Researcher: A tyrosine on one of the target's strands meets the binder with both its backbone and its ring. The target is a WG repeat-containing protein from Pragia fontium.

Target sequence: MELTTLVNCAQRDEKGKLHFSPQLLKKADYSEGMTDIYMDKSAYYVKPDGRALEVIIFDNGPDGFAEGLVRSRVNGKIGYFNRRFEQVIPADYDFGWSFENGRALVCSGCQPQPDGEHTAMVGGLWGYIDKQGKPLAPFKPR

Starting 75-residue minibinder: MSEMYVIIFKGEKKDIFKLLSEVKKLLKNPRLIELAKYAVDLAKHKREIILAFENEKEFKEFLKKVEEVLKRLKQ

How do they fit together?

Modeller: Every structure and outcome here is a computed prediction, with nothing measured in a laboratory. The binder's first strand pairs with the target's N-terminal strand. Its second strand pairs with that tyrosine, target Tyr38, which its second helix also covers.

Researcher: The first trial gives the binder phenylalanine in place of Tyr5 and tyrosine in place of Val66. What happens?

Modeller: The originals touch target Val7 and Leu3, respectively. The pair ranks worse. Both contacts survive and Tyr66 adds target Met1, so the contacts leave the decline unexplained.

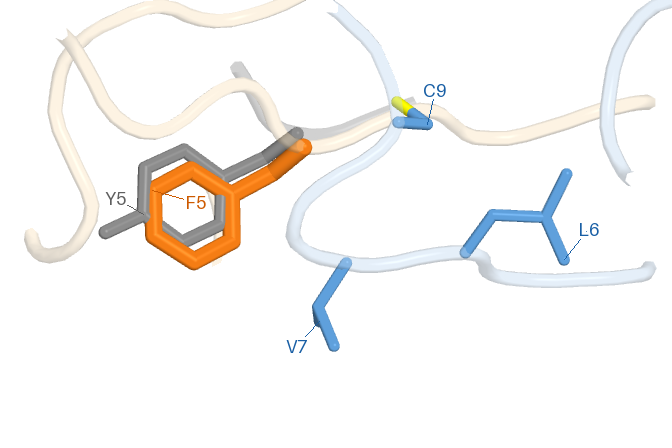
Phenylalanine in place of Tyr5 near target Val7, with the old side chain gray, the new one orange and target residues blue. Here and below, any dashes link polar atoms that lie close in one sampled model; only those that persist from model to model count as bonds in the text.

Researcher: What about glutamine in place of Ile7 and methionine in place of Leu70?

Modeller: Ile7 rests on target Leu3 and Thr5, while Leu70 grazes target Met1 and Leu3. The ranking hardly moves. Gln7 hydrogen-bonds to target Thr4 and Thr5, and Met70 packs more closely, perhaps offsetting lost packing. Neither is kept.

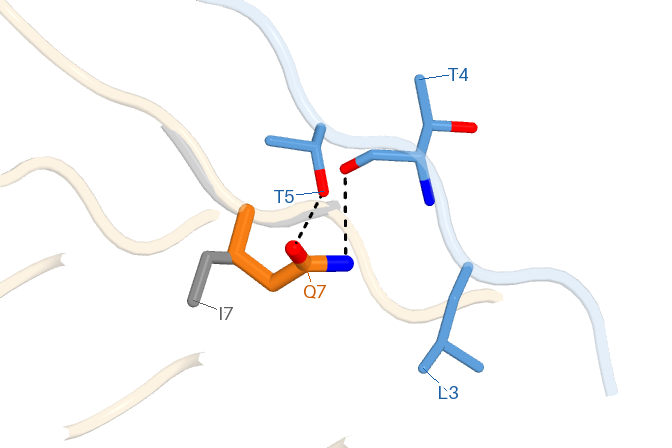
Glutamine in place of Ile7, beside target Leu3, Thr4 and Thr5.

Researcher: And glutamine in place of Glu48, on the second strand?

Modeller: Glu48 lies against target Ala28 and Asp29, hydrogen-bonding to the Asp29 backbone and Thr35. The modelled interface improves. Glutamine keeps those contacts, so the likely benefit is removing a negative charge beside Asp29. Gln48 enters the working design, the base for further mutations.

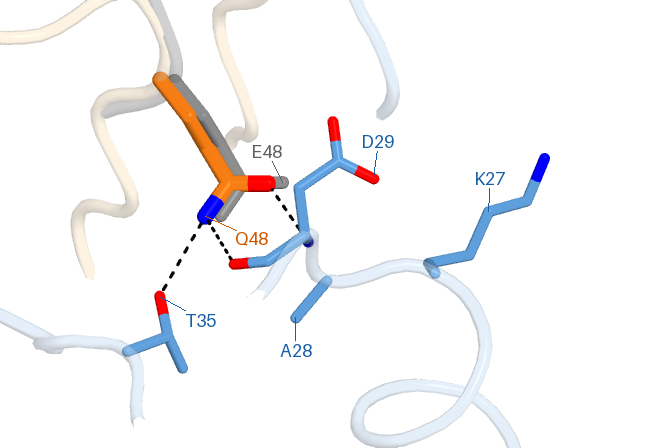
Glutamine in place of Glu48, near target Ala28, Asp29 and Thr35.

Researcher: Arginine in place of Ile7, with glutamate in place of Ile8?

Modeller: These first-strand isoleucines touch target Leu3, Thr5 and Lys27. The mutations are expected to reduce affinity greatly. Glu8 forms a salt bridge with Lys27, but binder Met4 loses its backbone bonds to target Asn8 and Cys9, suggesting disturbed strand pairing.

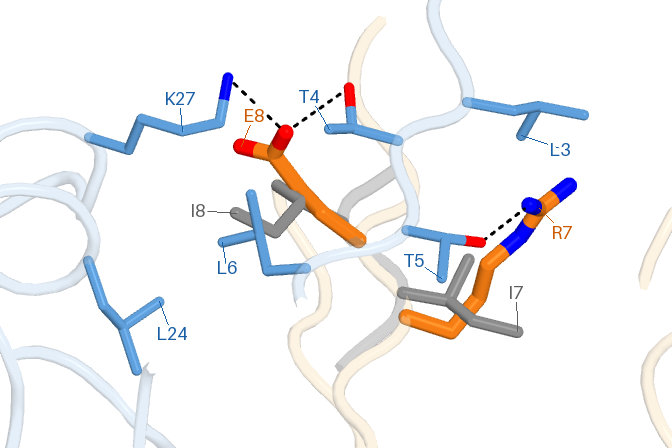
Arginine and glutamate in place of Ile7 and Ile8, near target Leu3, Thr5 and Lys27.

Researcher: How do histidine in place of Ile50 and tyrosine in place of Leu51 fare?

Modeller: Ile50 touches target Ile37 and pairs with the backbone of target Tyr38, which Leu51 also contacts. The result ranks far worse. His50 adds hydrogen bonds to the target backbone, but a polar ring may suit the surface at Ile37 poorly. Tyr51 could also contribute.

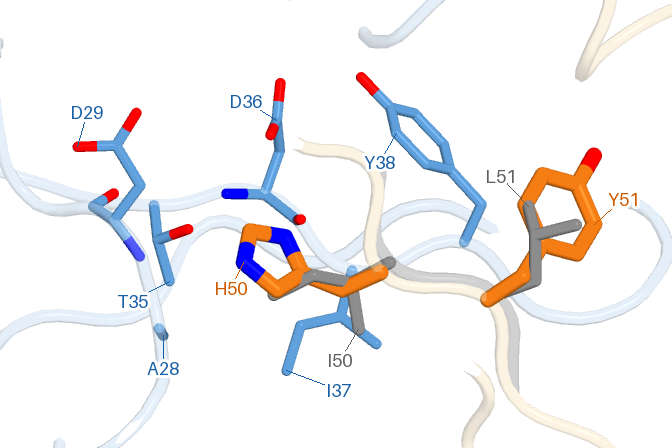
Histidine and tyrosine in place of Ile50 and Leu51, near target Ile37 and Tyr38.

Researcher: And tyrosine in place of Ile50, with glycine in place of Asp41?

Modeller: Ile50 sits as before, and Asp41, on the second helix, hydrogen-bonds to target Asn60. The modelled interface deteriorates sharply. Tyr50 reaches target Ala28 and the Asp29 backbone while binder Gln48 loses those contacts, suggesting crowding. Glycine gives up Asn60 and may loosen the helix.

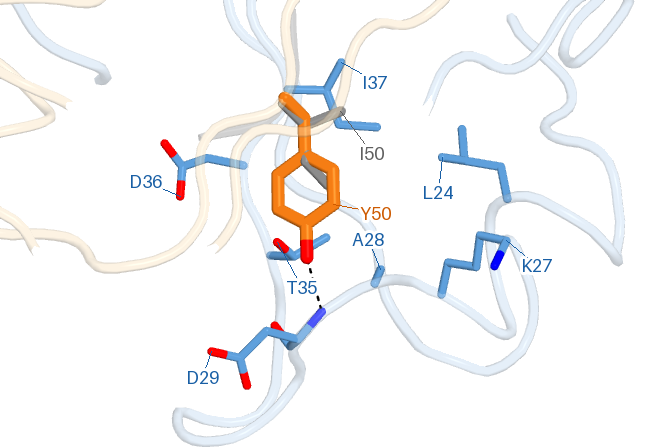
Tyrosine in place of Ile50, among target Ala28, Asp29 and Ile37.

Researcher: What of asparagine in place of Val6 and histidine in place of Gln48?

Modeller: Val6 nestles against target Cys9 and Leu24, and Gln48 bonds to target Asp29 and Thr35. This is computed to be strongly unfavorable. Asn6 puts a polar amide against the same nonpolar neighbors, and His48 trades those bonds for one to the target's Lys27 backbone. Either could be responsible.

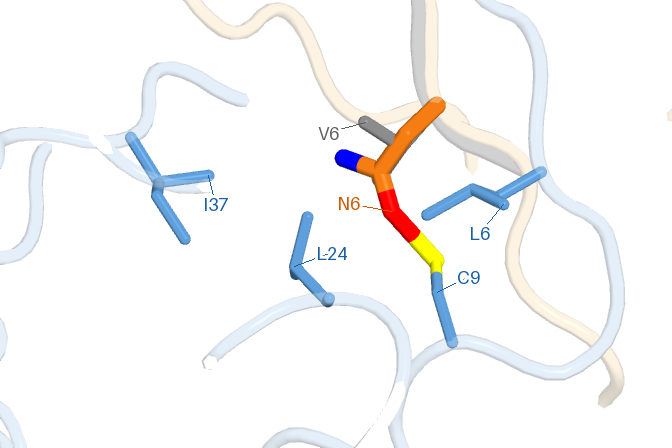
Asparagine in place of Val6, near target Leu6, Cys9 and Leu24.

Researcher: Glutamine in place of Glu34?

Modeller: In the working design, this second-helix residue has no persistent target contact. The ranking is essentially unchanged. Glutamine finds no partner either, which probably explains why, and it is not kept.

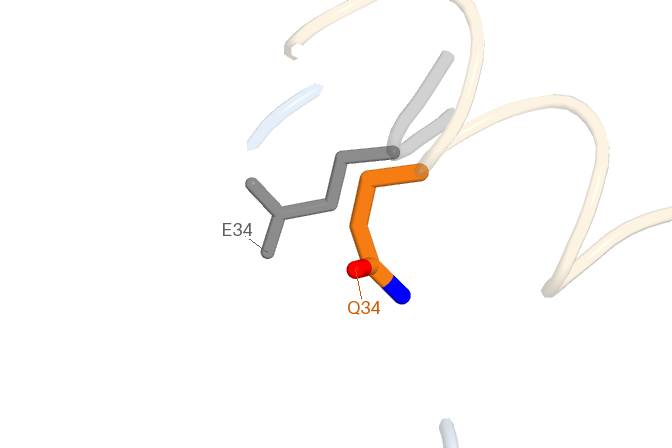
Glutamine in place of Glu34, with no target residue close enough to draw.

Researcher: And glutamate in place of Leu42, further along that helix?

Modeller: Leu42 leans on target Tyr38. The mutation is computed to be about neutral. A new hydrogen bond to that tyrosine may balance repulsion from target Asp36. Leucine stays.

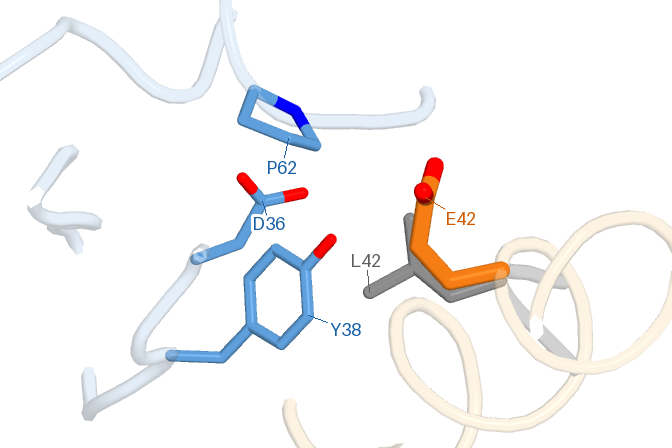
Glutamate in place of Leu42, near target Asp36 and Tyr38.

Researcher: What comes of threonine in place of Met4 and isoleucine in place of Ala52?

Modeller: Met4, in the opening loop, touches target Cys9, Ala10, Leu18 and Met39, while Ala52 only pairs with the backbone of target Tyr38. Together the mutations are expected to enhance affinity. Ile52 covers target Ala10, Phe20, Ile37 and Met39, and Thr4 hydrogen-bonds to target Asn8 and Ala10. The second strand seems to take over this hydrophobic patch from the loop, though neither mutation can be credited alone. Both join the working design.

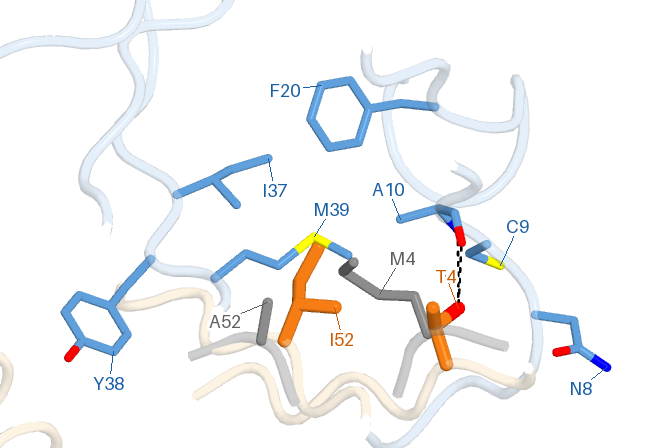
Threonine and isoleucine in place of Met4 and Ala52, near target Asn8, Ala10, Phe20 and Met39.

Researcher: Proline in place of Glu3, with arginine in place of Lys37?

Modeller: They touch target Asn8 and Asn60, respectively. The modelled interface holds about level. Proline only brushes Asn8 and arginine retains Asn60, suggesting tolerant positions. Neither is adopted.

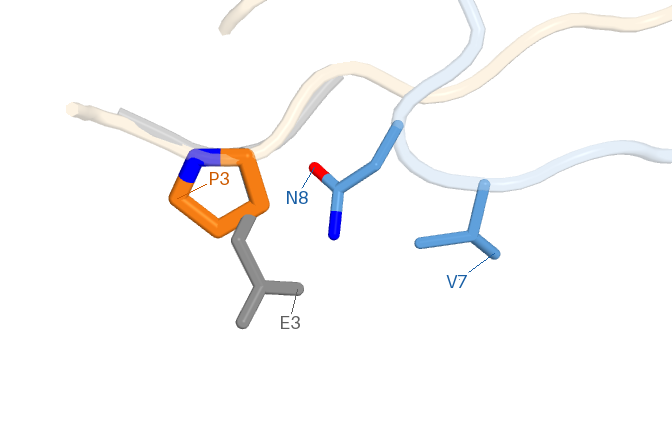
Proline in place of Glu3, beside target Val7 and Asn8.

Researcher: How about tryptophan in place of Ile8 and tyrosine in place of Lys46?

Modeller: Ile8 meets target Lys27, and Lys46, in a loop, forms salt bridges with target Glu32 and Asp36. This trial ranks far worse. Tryptophan touches more of the target, including Leu6 and Leu24, but tyrosine forfeits the bridges. Lost charge pairing, excess bulk or both may be the cause.

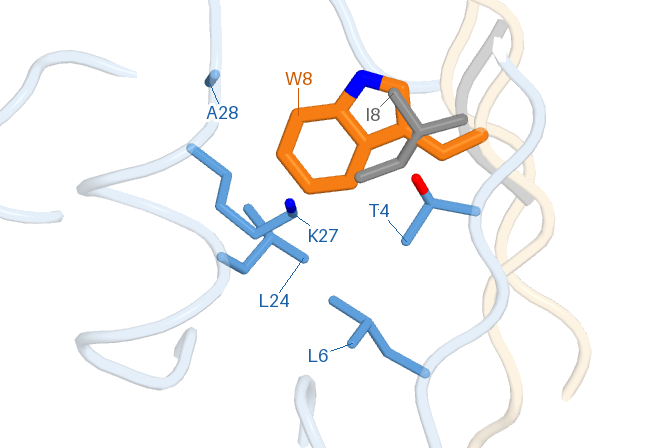
Tryptophan in place of Ile8, among target Leu6, Leu24 and Lys27.

Researcher: And valine in place of Ile50, with phenylalanine in place of Leu51?

Modeller: Ile50 now spans target Leu24, Ala28 and Ile37, and Leu51 touches target Tyr38. The pair is computed to be unfavorable. Phe51 keeps its partner, but valine's side chain reaches only Ile37, so it may underfill the site.

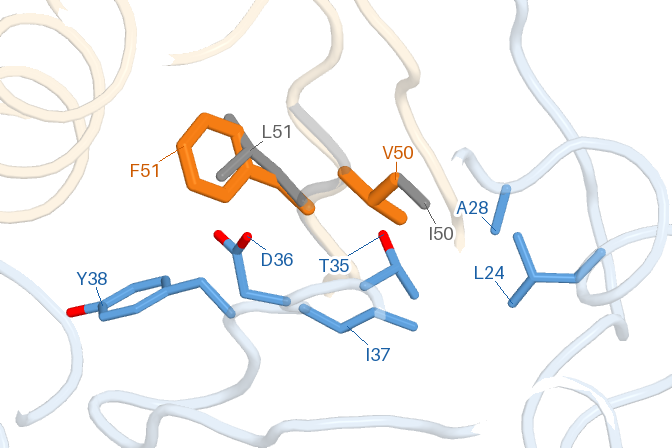
Valine and phenylalanine in place of Ile50 and Leu51, near target Leu24, Ile37 and Tyr38.

Researcher: Glutamine in place of Gly11 and histidine in place of Leu19?

Modeller: Gly11, in a loop, skims target Met1, which Leu19 contacts from the first helix. The modelled interface deteriorates. Gln11 finds no lasting partner, while His19 still meets Met1. Histidine's polarity or the loss of glycine's flexibility may be the cost.

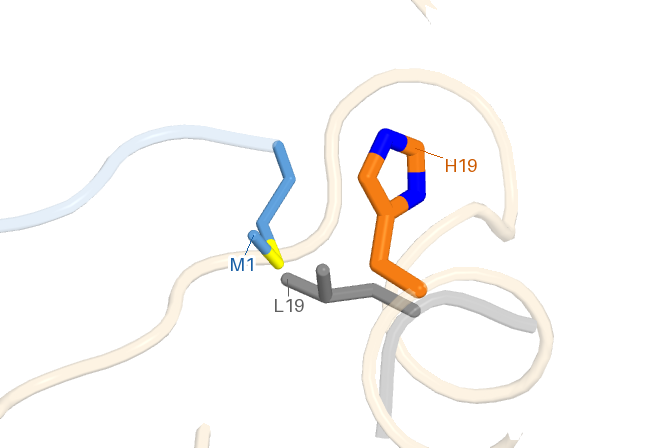
Histidine in place of Leu19, beside target Met1.

Researcher: What about leucine in place of Ile16 and valine in place of Leu35?

Modeller: These helical residues touch target Met1 and Tyr38, respectively. The design ranks better, and both mutations are carried forward. Each keeps its partner, while binder Ile7 gains target Leu3 and binder Asp41 gains target Gly61. Subtle repacking is plausible, but the contacts offer no clear explanation.

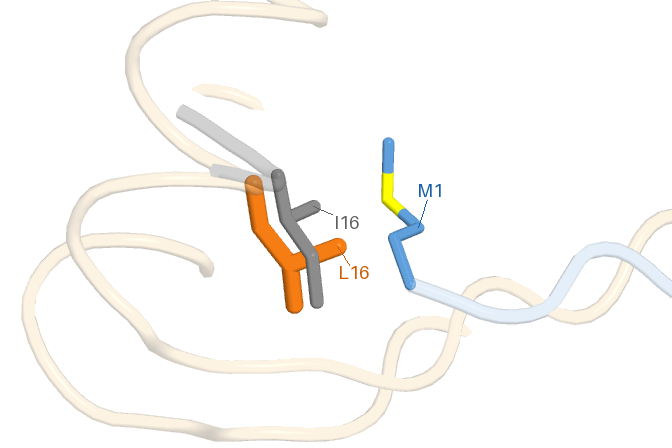
Leucine in place of Ile16, beside target Met1.

Researcher: What if glutamine in place of Glu34 and glutamate in place of Leu42 come together?

Modeller: Glu34 now grazes target Tyr38, and Leu42 rests on target Asp36 and Pro62. The combination is expected to reduce affinity. Gln34 stays peripheral, while Glu42 loses that packing and faces Asp36 without its earlier hydrogen bond. Each was about neutral alone, so context probably matters.

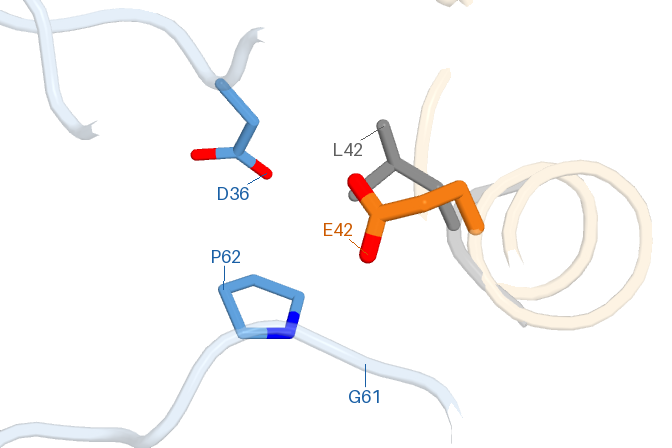
Glutamate in place of Leu42, near target Asp36, Gly61 and Pro62.

Researcher: And asparagine in place of Asp41, again with glutamate in place of Leu42?

Modeller: Asp41 touches target Asn60 and Gly61, and Leu42 sits as before. Predicted affinity is about the same. Glu42 still approaches target Asp36 but retains Pro62, and removing the neighboring negative charge may compensate. Neither is kept.

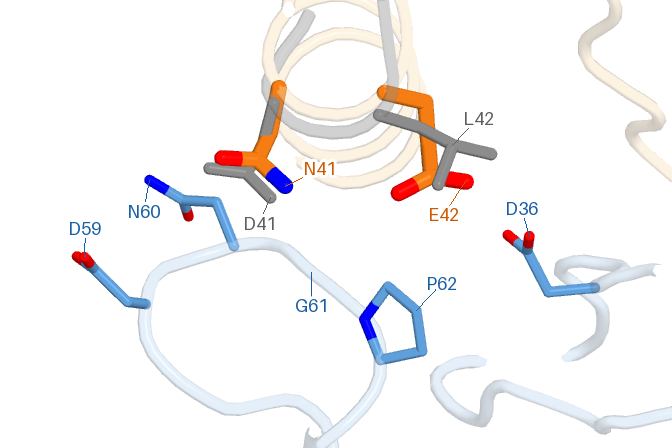
Asparagine and glutamate in place of Asp41 and Leu42, near target Asp36, Asn60 and Pro62.

Researcher: Which design is best overall?

Modeller: The one carrying Thr4, Leu16, Val35, Gln48 and Ile52. It ranks far better than the start, and its interface is predicted with confidence.

Final sequence: MSETYVIIFKGEKKDLFKLLSEVKKLLKNPRLIEVAKYAVDLAKHKRQIILIFENEKEFKEFLKKVEEVLKRLKQ

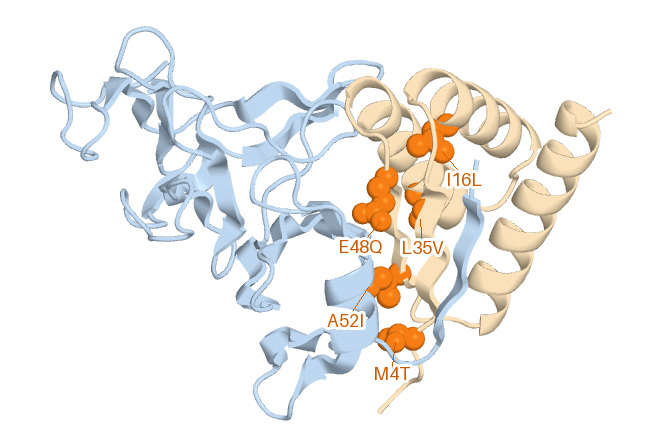
The final complex, with the target pale blue, the binder pale orange and side chains that differ from the start as orange spheres.

Researcher: So what does this target want from a binder?

Modeller: The predictions favor two binder strands paired with the target's backbone and carrying branched, nonpolar side chains. That means Val6 and Ile8 along the target's N-terminal strand, Ile50 against target Leu24, Ala28 and Ile37, and Ile52, accompanied by Thr4, on the patch around target Phe20 and Met39. Aliphatic helix residues at binder positions 16, 19 and 35 cover target Met1 and Tyr38.

Near the target's acidic Asp29, Glu32 and Asp36, they favor neutral glutamine at 48, the only gain traced to a single mutation, and probably lysine at 46. Glutamate at 42 brings no predicted benefit. They disfavor a polar residue at 6, a charged or bulky one at 8, and rings or a shorter side chain at 50, although all these warnings rest on paired mutations. Added contacts alone do not ensure a better modelled interface.